# Designing a minibinder for a TusA family sulfurtransferase

The target is a sulfurtransferase TusA family protein from an Acetobacteraceae bacterium: MLSFMPHHTPKNIPTAFLDARKLRCPMPSVHLRMKLDHLVPGQTLEMLGCGETALSNAKTLLAMLHYPAPETLSHDTKTDEWKILIPAKRA

The starting design is a helical minibinder of 88 residues: MKELIKKIKKILKEIEEEIDEDDEEERVIKKLIKPFEKLVDRIEESGGGDSEKTEKILKSMLKMAKQIKEWVKEEKKRRRRRRRRHRR

Predicted complex (target, then binder):
Amino acid sequence: MLSFMPHHTPKNIPTAFLDARKLRCPMPSVHLRMKLDHLVPGQTLEMLGCGETALSNAKTLLAMLHYPAPETLSHDTKTDEWKILIPAKRA
Amino acid sequence: MKELIKKIKKILKEIEEEIDEDDEEERVIKKLIKPFEKLVDRIEESGGGDSEKTEKILKSMLKMAKQIKEWVKEEKKRRRRRRRRHRR
């Protein structure tokens, strides 16, 4: 099991991940756009970032690209770290 | 709202003029600007529609456009400083 997945199942596409916590604005959104362009159809994306500005920028970009609103998975008020789940863009 | 549209268009044009396409991140910025231009054009043609929601979107776009322009400006400064360090 560990060395090989025996069958290709397109329906079980793993969620992509972007950690943008160390990037200065606007670079979290620039890297988000870059990542979105490399997703396979149907693939979701979890994005980790810091600060309300980066979160607001990400939401604005997603709206402009006609993505559904992302789901906030967590927002730690002590560190100002947040994690969002970006749904797949429907065809 | 017309002033927001004018500011956004001006900033986007300035960003496009400053982009260095040899840099991958700046190429992505060019791709990112295109949806901004299209959305601004649609809002301008429609006359604003739902003015409160539209104005909020425009303000968010303006903020983000300003951040992009500032990043490009600072990157050019960093490149000029590196070239000067190669002197003598």

The site spans two stretches of the target. One runs from loop residues Arg24, Cys25 and Pro26 into a helix bearing Met27, Ser29, Val30, Arg33 and Met34. The other includes helical Asn57, Thr60, Leu61, Ala63, Met64 and Leu65, then His66 in a loop. The binder faces them with its second and third helices.

Every structure and binding outcome here is computed rather than measured. Each trial makes one or two swaps in the binder and is compared with the running best, which changes only when a variant scores above it.

## The helix faces around target Pro26 and Val30

What happens when glutamate 25 to phenylalanine is combined with methionine 64 to lysine?

The pair is predicted to be very damaging and is dropped. In the starting binder, Glu25 on helix 2 rests against target Met27 and hydrogen-bonds to target His31, while Met64 on helix 3 meets target Asn57. The variant cannot be placed reliably on the target, so its contacts are unknown. Losing a hydrogen-bonding group or burying a charge could each be responsible.

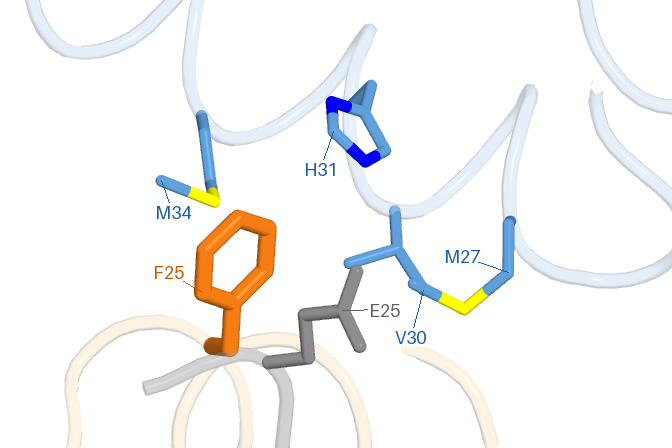
Glutamate 25 to phenylalanine, with the old side chain in gray, the new one in orange, and target Met27, Val30, His31 and Met34 in blue. These views use one predicted model apiece and draw its polar contacts as dashes; the text goes by what most predictions agree on, which may be fewer bonds.

How does the design fare with valine 28 to leucine and tryptophan 71 to phenylalanine?

It scores far above the start and becomes the running best. On helix 2, Leu28 keeps valine's contacts with target Val30 and Met34 but leaves Arg33. On helix 3, Phe71 covers target Pro26 and Met27, as tryptophan does. Binder Leu32 now reaches target Ser29 and binder Leu39 reaches target Met64, although hydrogen bonds to target His31 and Arg33 disappear. The helices may be seated better, but neither swap can be credited alone.

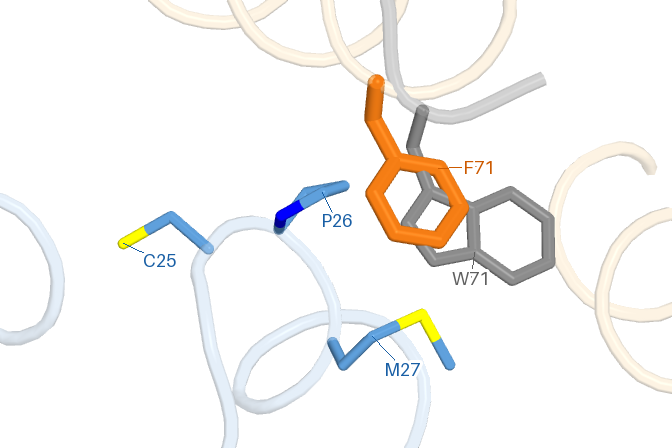
Tryptophan 71 to phenylalanine, beside target Cys25, Pro26 and Met27.

What follows from lysine 31 to tyrosine and leucine 32 to glutamine, both on helix 2?

The calculation strongly disfavors them. Binder Tyr31 keeps lysine's contact with target Met34, adds Arg33 and hydrogen-bonds to Asp37. Binder Leu32 lies against target Ser29, Val30 and Leu61, whereas Gln32 hydrogen-bonds to Ser29 and loses Leu61. The new hydrogen bonds may not repay the cost of putting a polar amide in a largely nonpolar patch.

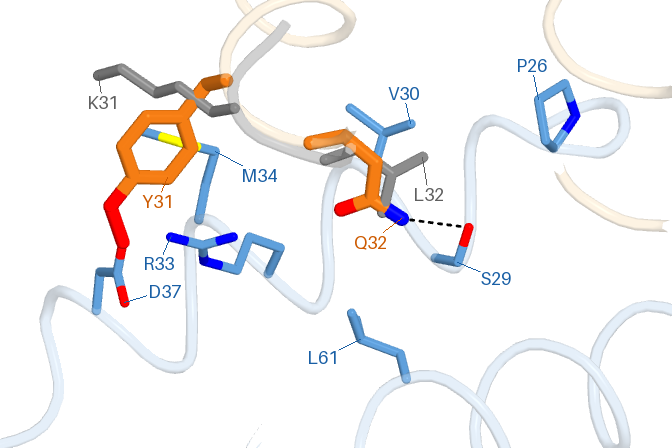
Leucine 32 to glutamine and lysine 31 to tyrosine, with target Ser29, Val30, Arg33, Met34, Asp37 and Leu61.

What is the effect of isoleucine 29 to methionine with phenylalanine 71 to isoleucine?

These swaps are predicted to impair binding severely. In the running best, Ile29 on helix 2 only grazes target Val30, and Phe71 lies over target Pro26 and Met27. The variant yields no trustworthy bound arrangement. Aromatic rings stack well on proline, so losing the ring is a plausible cause, though the methionine may contribute.

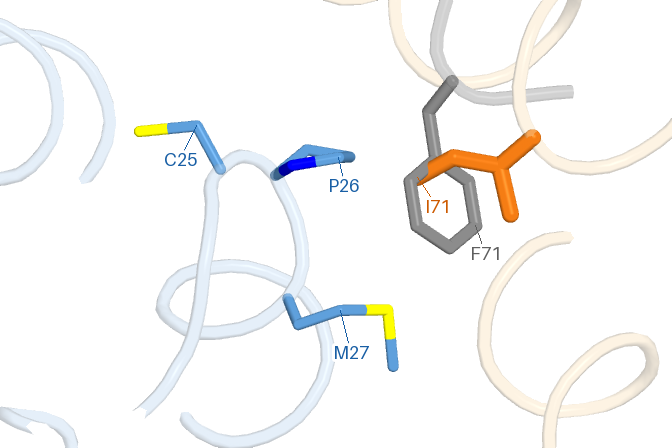
Phenylalanine 71 to isoleucine, near target Cys25, Pro26 and Met27.

## Around the target helix bearing Asn57 and Met64

How does leucine 39 to aspartate, on helix 2, compare?

It is predicted to be tolerated, with no gain, so leucine stays. Both side chains touch target Met64, and aspartate adds a salt bridge to target Arg33. Meanwhile binder Leu32 loses target Ser29 and Leu61, and contacts shift around binder Leu28 and Ile29. The gains and losses may cancel.

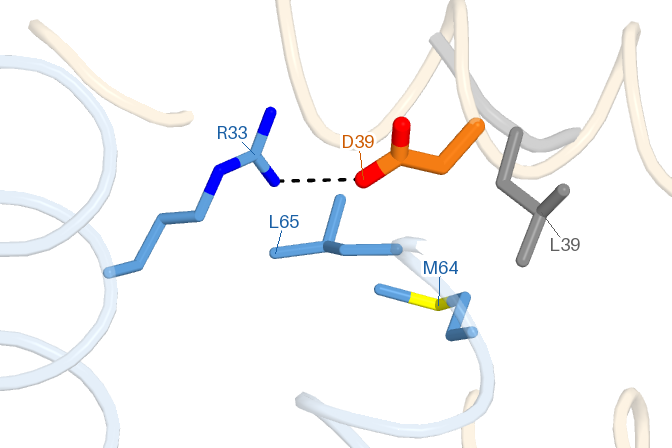
Leucine 39 to aspartate, with the old binder laid onto the new pose beside target Arg33, Met64 and Leu65.

What does glutamine 67 to asparagine do on helix 3?

This swap is predicted to improve binding and is carried forward. Both amides hydrogen-bond to target Asn57, so the contacts do not explain the gain. Asparagine is one carbon shorter and may give up less freedom in making that bond.

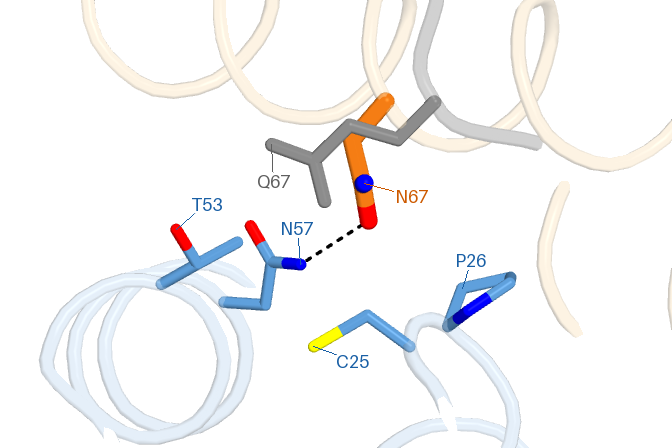
Glutamine 67 to asparagine, among target Cys25, Pro26, Thr53 and Asn57.

What comes of isoleucine 29 to leucine together with methionine 64 to phenylalanine?

The pair is favored by the calculation and joins the running best. Binder Leu29 remains marginal, skimming target Pro26, Met27 and Val30. Binder Phe64 keeps methionine's contacts with target Asn57 and Thr60 and extends to target Ser29, Leu61 and Met64. The ring seems to fill the space between the two target stretches, although this trial does not isolate its effect.

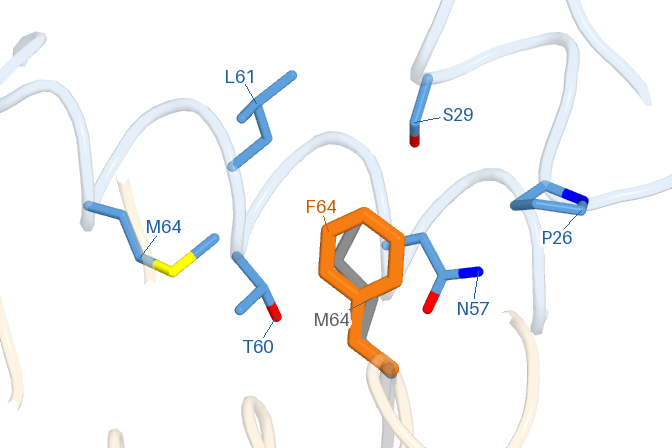
Methionine 64 to phenylalanine, facing target Ser29, Asn57, Thr60, Leu61 and Met64.

Where does isoleucine 57 to leucine, on helix 3, leave the design?

It scores about level with the running best and is not kept. Either isomer only brushes target Thr60 and Ala63. A few contacts lapse elsewhere, including that of binder Asn67 with target Cys25, without evident cost.

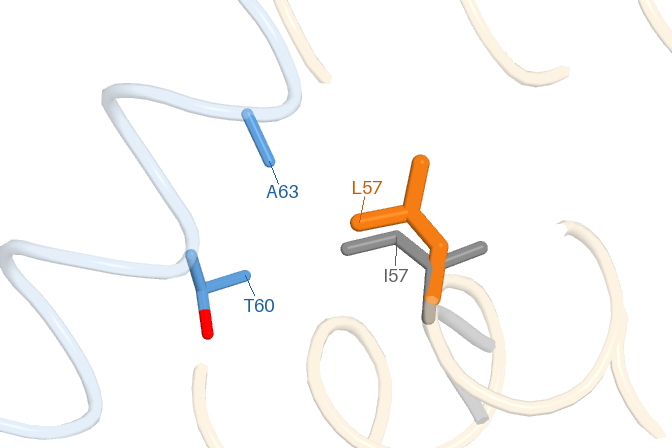
Isoleucine 57 to leucine, beside target Thr60 and Ala63.

## The binder's framework and the flanks of the site

What is predicted for glutamate 3 to arginine?

The swap is predicted to be tolerated but brings no advantage, so Glu3 remains. This helix 1 position has no lasting contact with the target in either form, which probably explains why reversing its charge matters so little.

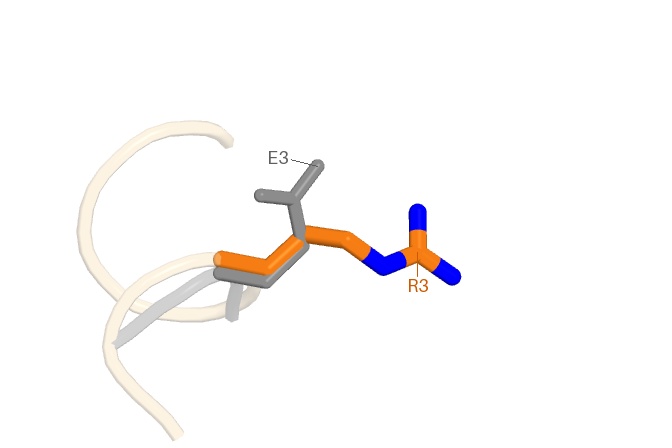
Glutamate 3 to arginine, with no target residue close enough to draw.

How do leucine 39 to alanine and isoleucine 68 to methionine perform together?

They are predicted to be advantageous, and both are kept. Ala39 still touches target Met64, and Met68 on helix 3 takes over isoleucine's contact with target Pro26. Elsewhere, binder Leu29, Leu32 and Arg42 gain packing against target Pro26, Arg33 and His66 respectively, while some other contacts fade. A small resettling of the helices may underlie the benefit, which belongs to the pair.

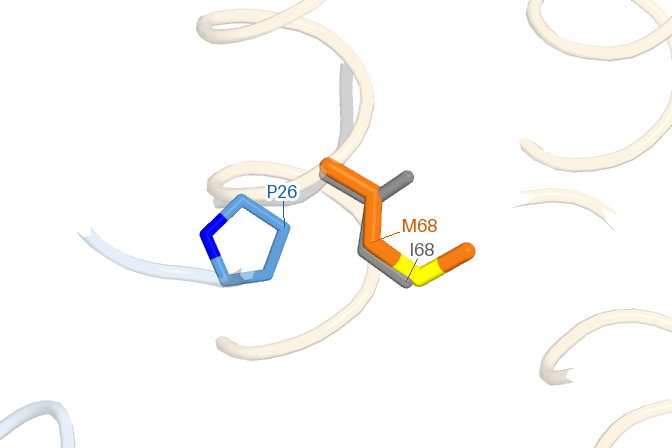
Isoleucine 68 to methionine, next to target Pro26.

What about aspartate 20 to serine combined with isoleucine 57 to leucine?

The calculation is indifferent, and neither swap is retained. Binder position 20 lies in a loop with no steady hold on the target, and position 57 again just skims target Thr60 and Ala63. A new contact between binder Leu28 and target Met27 brings no clear benefit.

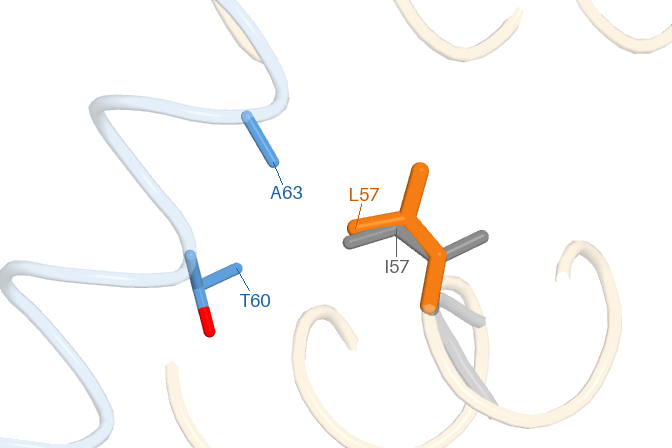
Isoleucine 57 to leucine, shown with target Thr60 and Ala63.

## Helix 2 opposite target Arg33, Met64 and Leu65

How does the design respond to proline 35 to threonine and lysine 77 to arginine?

It scores about the same, so the running best stands. Binder Pro35 sits against target Leu61 and Leu65, while Thr35 keeps Leu65 and hydrogen-bonds to target Arg33. Binder Lys31 gains a salt bridge to target Asp37 but nears the like charge of Arg33, and binder Phe64 loses some packing. These effects may balance. Position 77 on helix 3 makes no stable target contact either way.

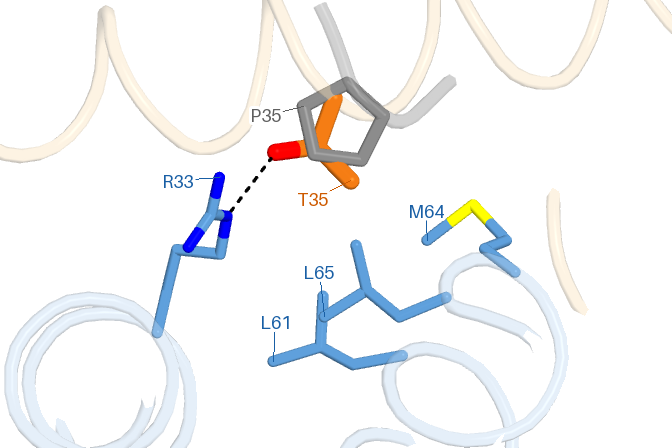
Proline 35 to threonine, with target Arg33, Leu61, Met64 and Leu65.

What does phenylalanine 36 to tyrosine do?

It is predicted to be highly damaging. Both rings meet target Met64, but with tyrosine, binder Lys31, Arg42 and Phe64 lose their packing against target Met34, His66 and Leu61 respectively. The only chemical difference is a hydroxyl, which may be hard to accommodate in these nonpolar surroundings and may shift the helices.

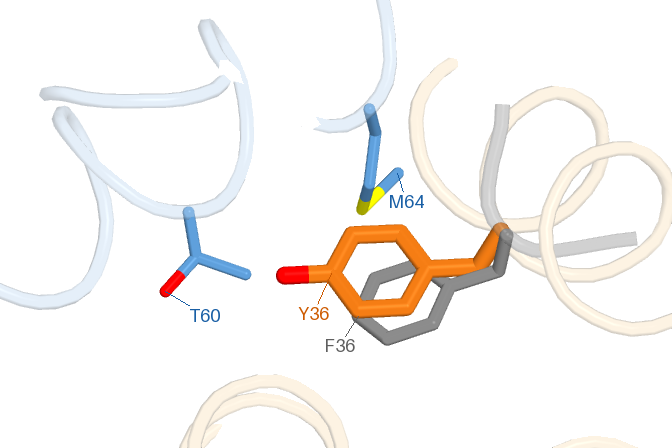
Phenylalanine 36 to tyrosine, near target Thr60 and Met64.

What results from valine 40 to leucine?

Predicted binding is essentially unchanged, and valine stays. Neither side chain engages the target consistently, and the binder appears to have room for the extra carbon.

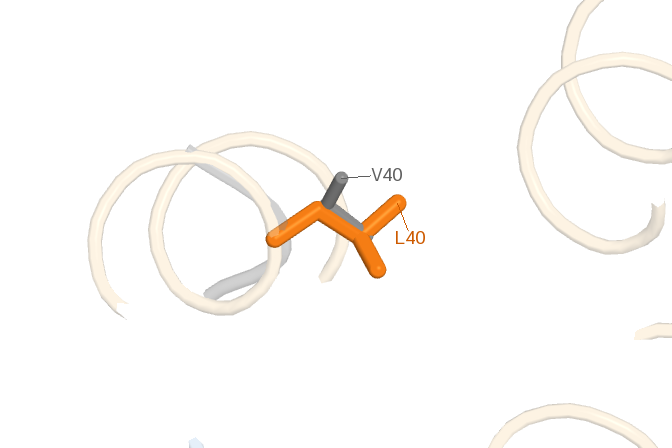
Valine 40 to leucine, with no target residue near enough to show.

How do lysine 31 to valine and lysine 63 to arginine fare?

The pair is neither favored nor disfavored and is set aside. Binder Val31 adds target Val30 and Arg33 to lysine's contact with Met34. On helix 3, Arg63 grazes target Ser56, where lysine has no steady partner. Extra contacts alone evidently do not guarantee a better prediction.

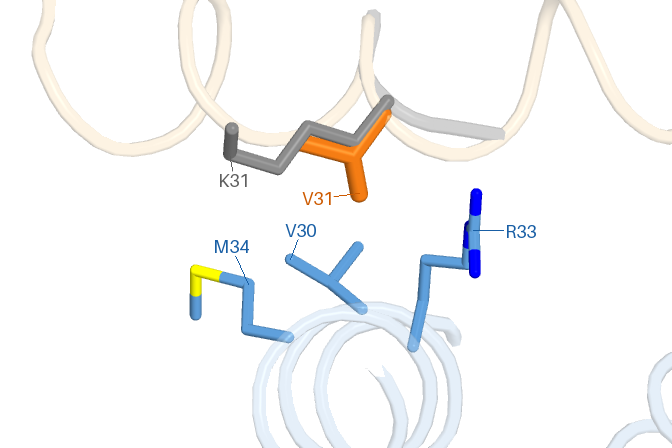
Lysine 31 to valine, facing target Val30, Arg33 and Met34.

## Along the target from Ser56 to His66

What happens with isoleucine 57 to methionine and phenylalanine 64 to alanine?

The variant scores below the running best. Binder Met57 settles against target Ala63 and Met64, a firmer touch than isoleucine makes. Binder Ala64, however, scarcely reaches target Asn57 and gives up the ring's contacts with target Ser29, Thr60, Leu61 and Met64. The gap at the center probably outweighs the gain at the edge.

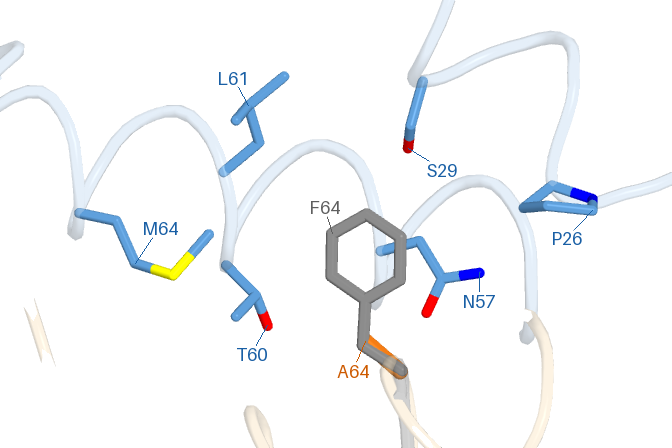
Phenylalanine 64 to alanine, among target Ser29, Asn57, Thr60, Leu61 and Met64.

What is the effect of lysine 63 to arginine with arginine 84 to glycine?

The swaps are predicted to be tolerated, without a gain that would carry them forward. Binder Arg63 again only brushes target Ser56. Glycine tends to loosen helices, but position 84 lies near the end of helix 3 and has no regular target contact before or after.

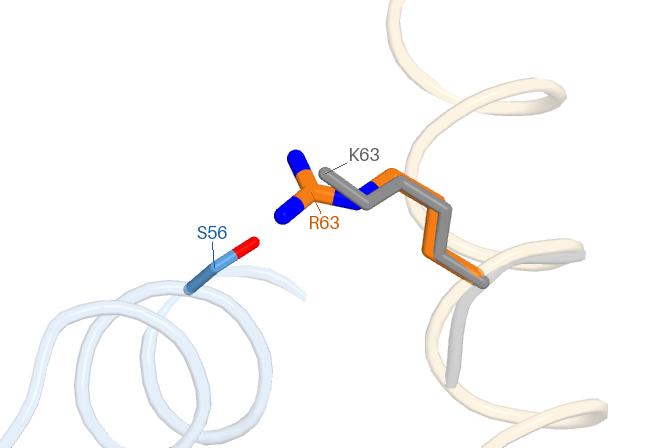
Lysine 63 to arginine, beside target Ser56.

How does arginine 42 to glutamate, on helix 2, compare?

It scores on a par with the running best, so arginine remains. Binder Arg42 hydrogen-bonds to the backbone of target Met64 and both leans on and hydrogen-bonds to target His66. Glu42 keeps only a hydrogen bond to His66, while binder Asn67 gains contact with target Pro26. Histidine can donate or accept hydrogen bonds, which may let it pair with either residue.

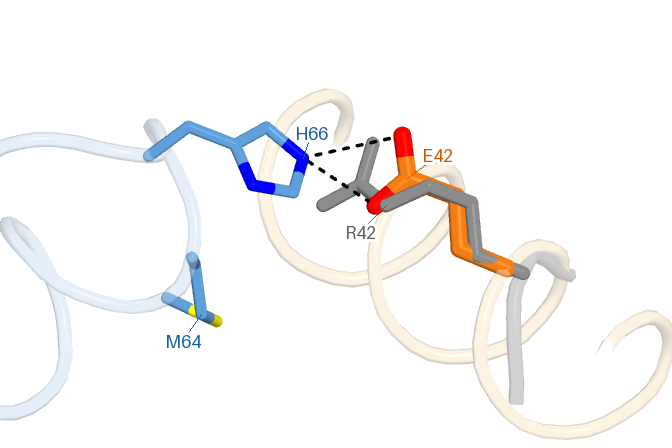
Arginine 42 to glutamate, with target Met64 and His66.

## The whole interface

The best design overall comes from the trial pairing leucine 39 to alanine with isoleucine 68 to methionine. It also carries Leu28, Leu29, Phe64, Asn67 and Phe71 from earlier swaps, scores far above the start and has a confidently modeled interface.

Its sequence is: MKELIKKIKKILKEIEEEIDEDDEEERLLKKLIKPFEKAVDRIEESGGGDSEKTEKILKSMLKFAKNMKEFVKEEKKRRRRRRRRHRR

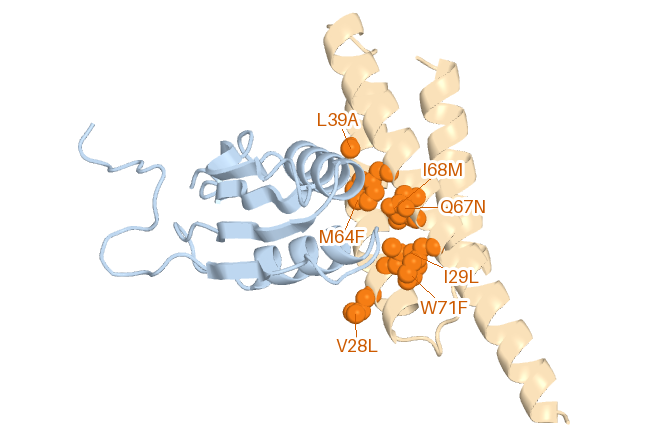
The final complex, with the target in pale blue, the binder in pale orange and side chains that differ from the start as orange spheres.

The predictions favor a largely nonpolar face across two binder helices. At its center, Leu32 meets target Ser29, Val30, Arg33 and Leu61, Phe36 meets target Met64, and Phe64 bridges both target stretches. Binder Leu29, Met68 and Phe71 gather around target Pro26, and Leu28 covers target Met34. Most of these preferences come from paired swaps, so their individual weights are uncertain.

Among polar contacts, the calculation prefers the short amide of binder Asn67 opposite target Asn57. Binder position 42 accepts either charge opposite target His66, and positions 31, 35, 39 and 57 allow some variety.

The clearest thing to avoid is tyrosine at binder position 36. Variants that include glutamine at 32, lysine or alanine at 64, or isoleucine at 71 are also disfavored, and the predictions give no reason to trade central nonpolar packing for an extra hydrogen bond or salt bridge.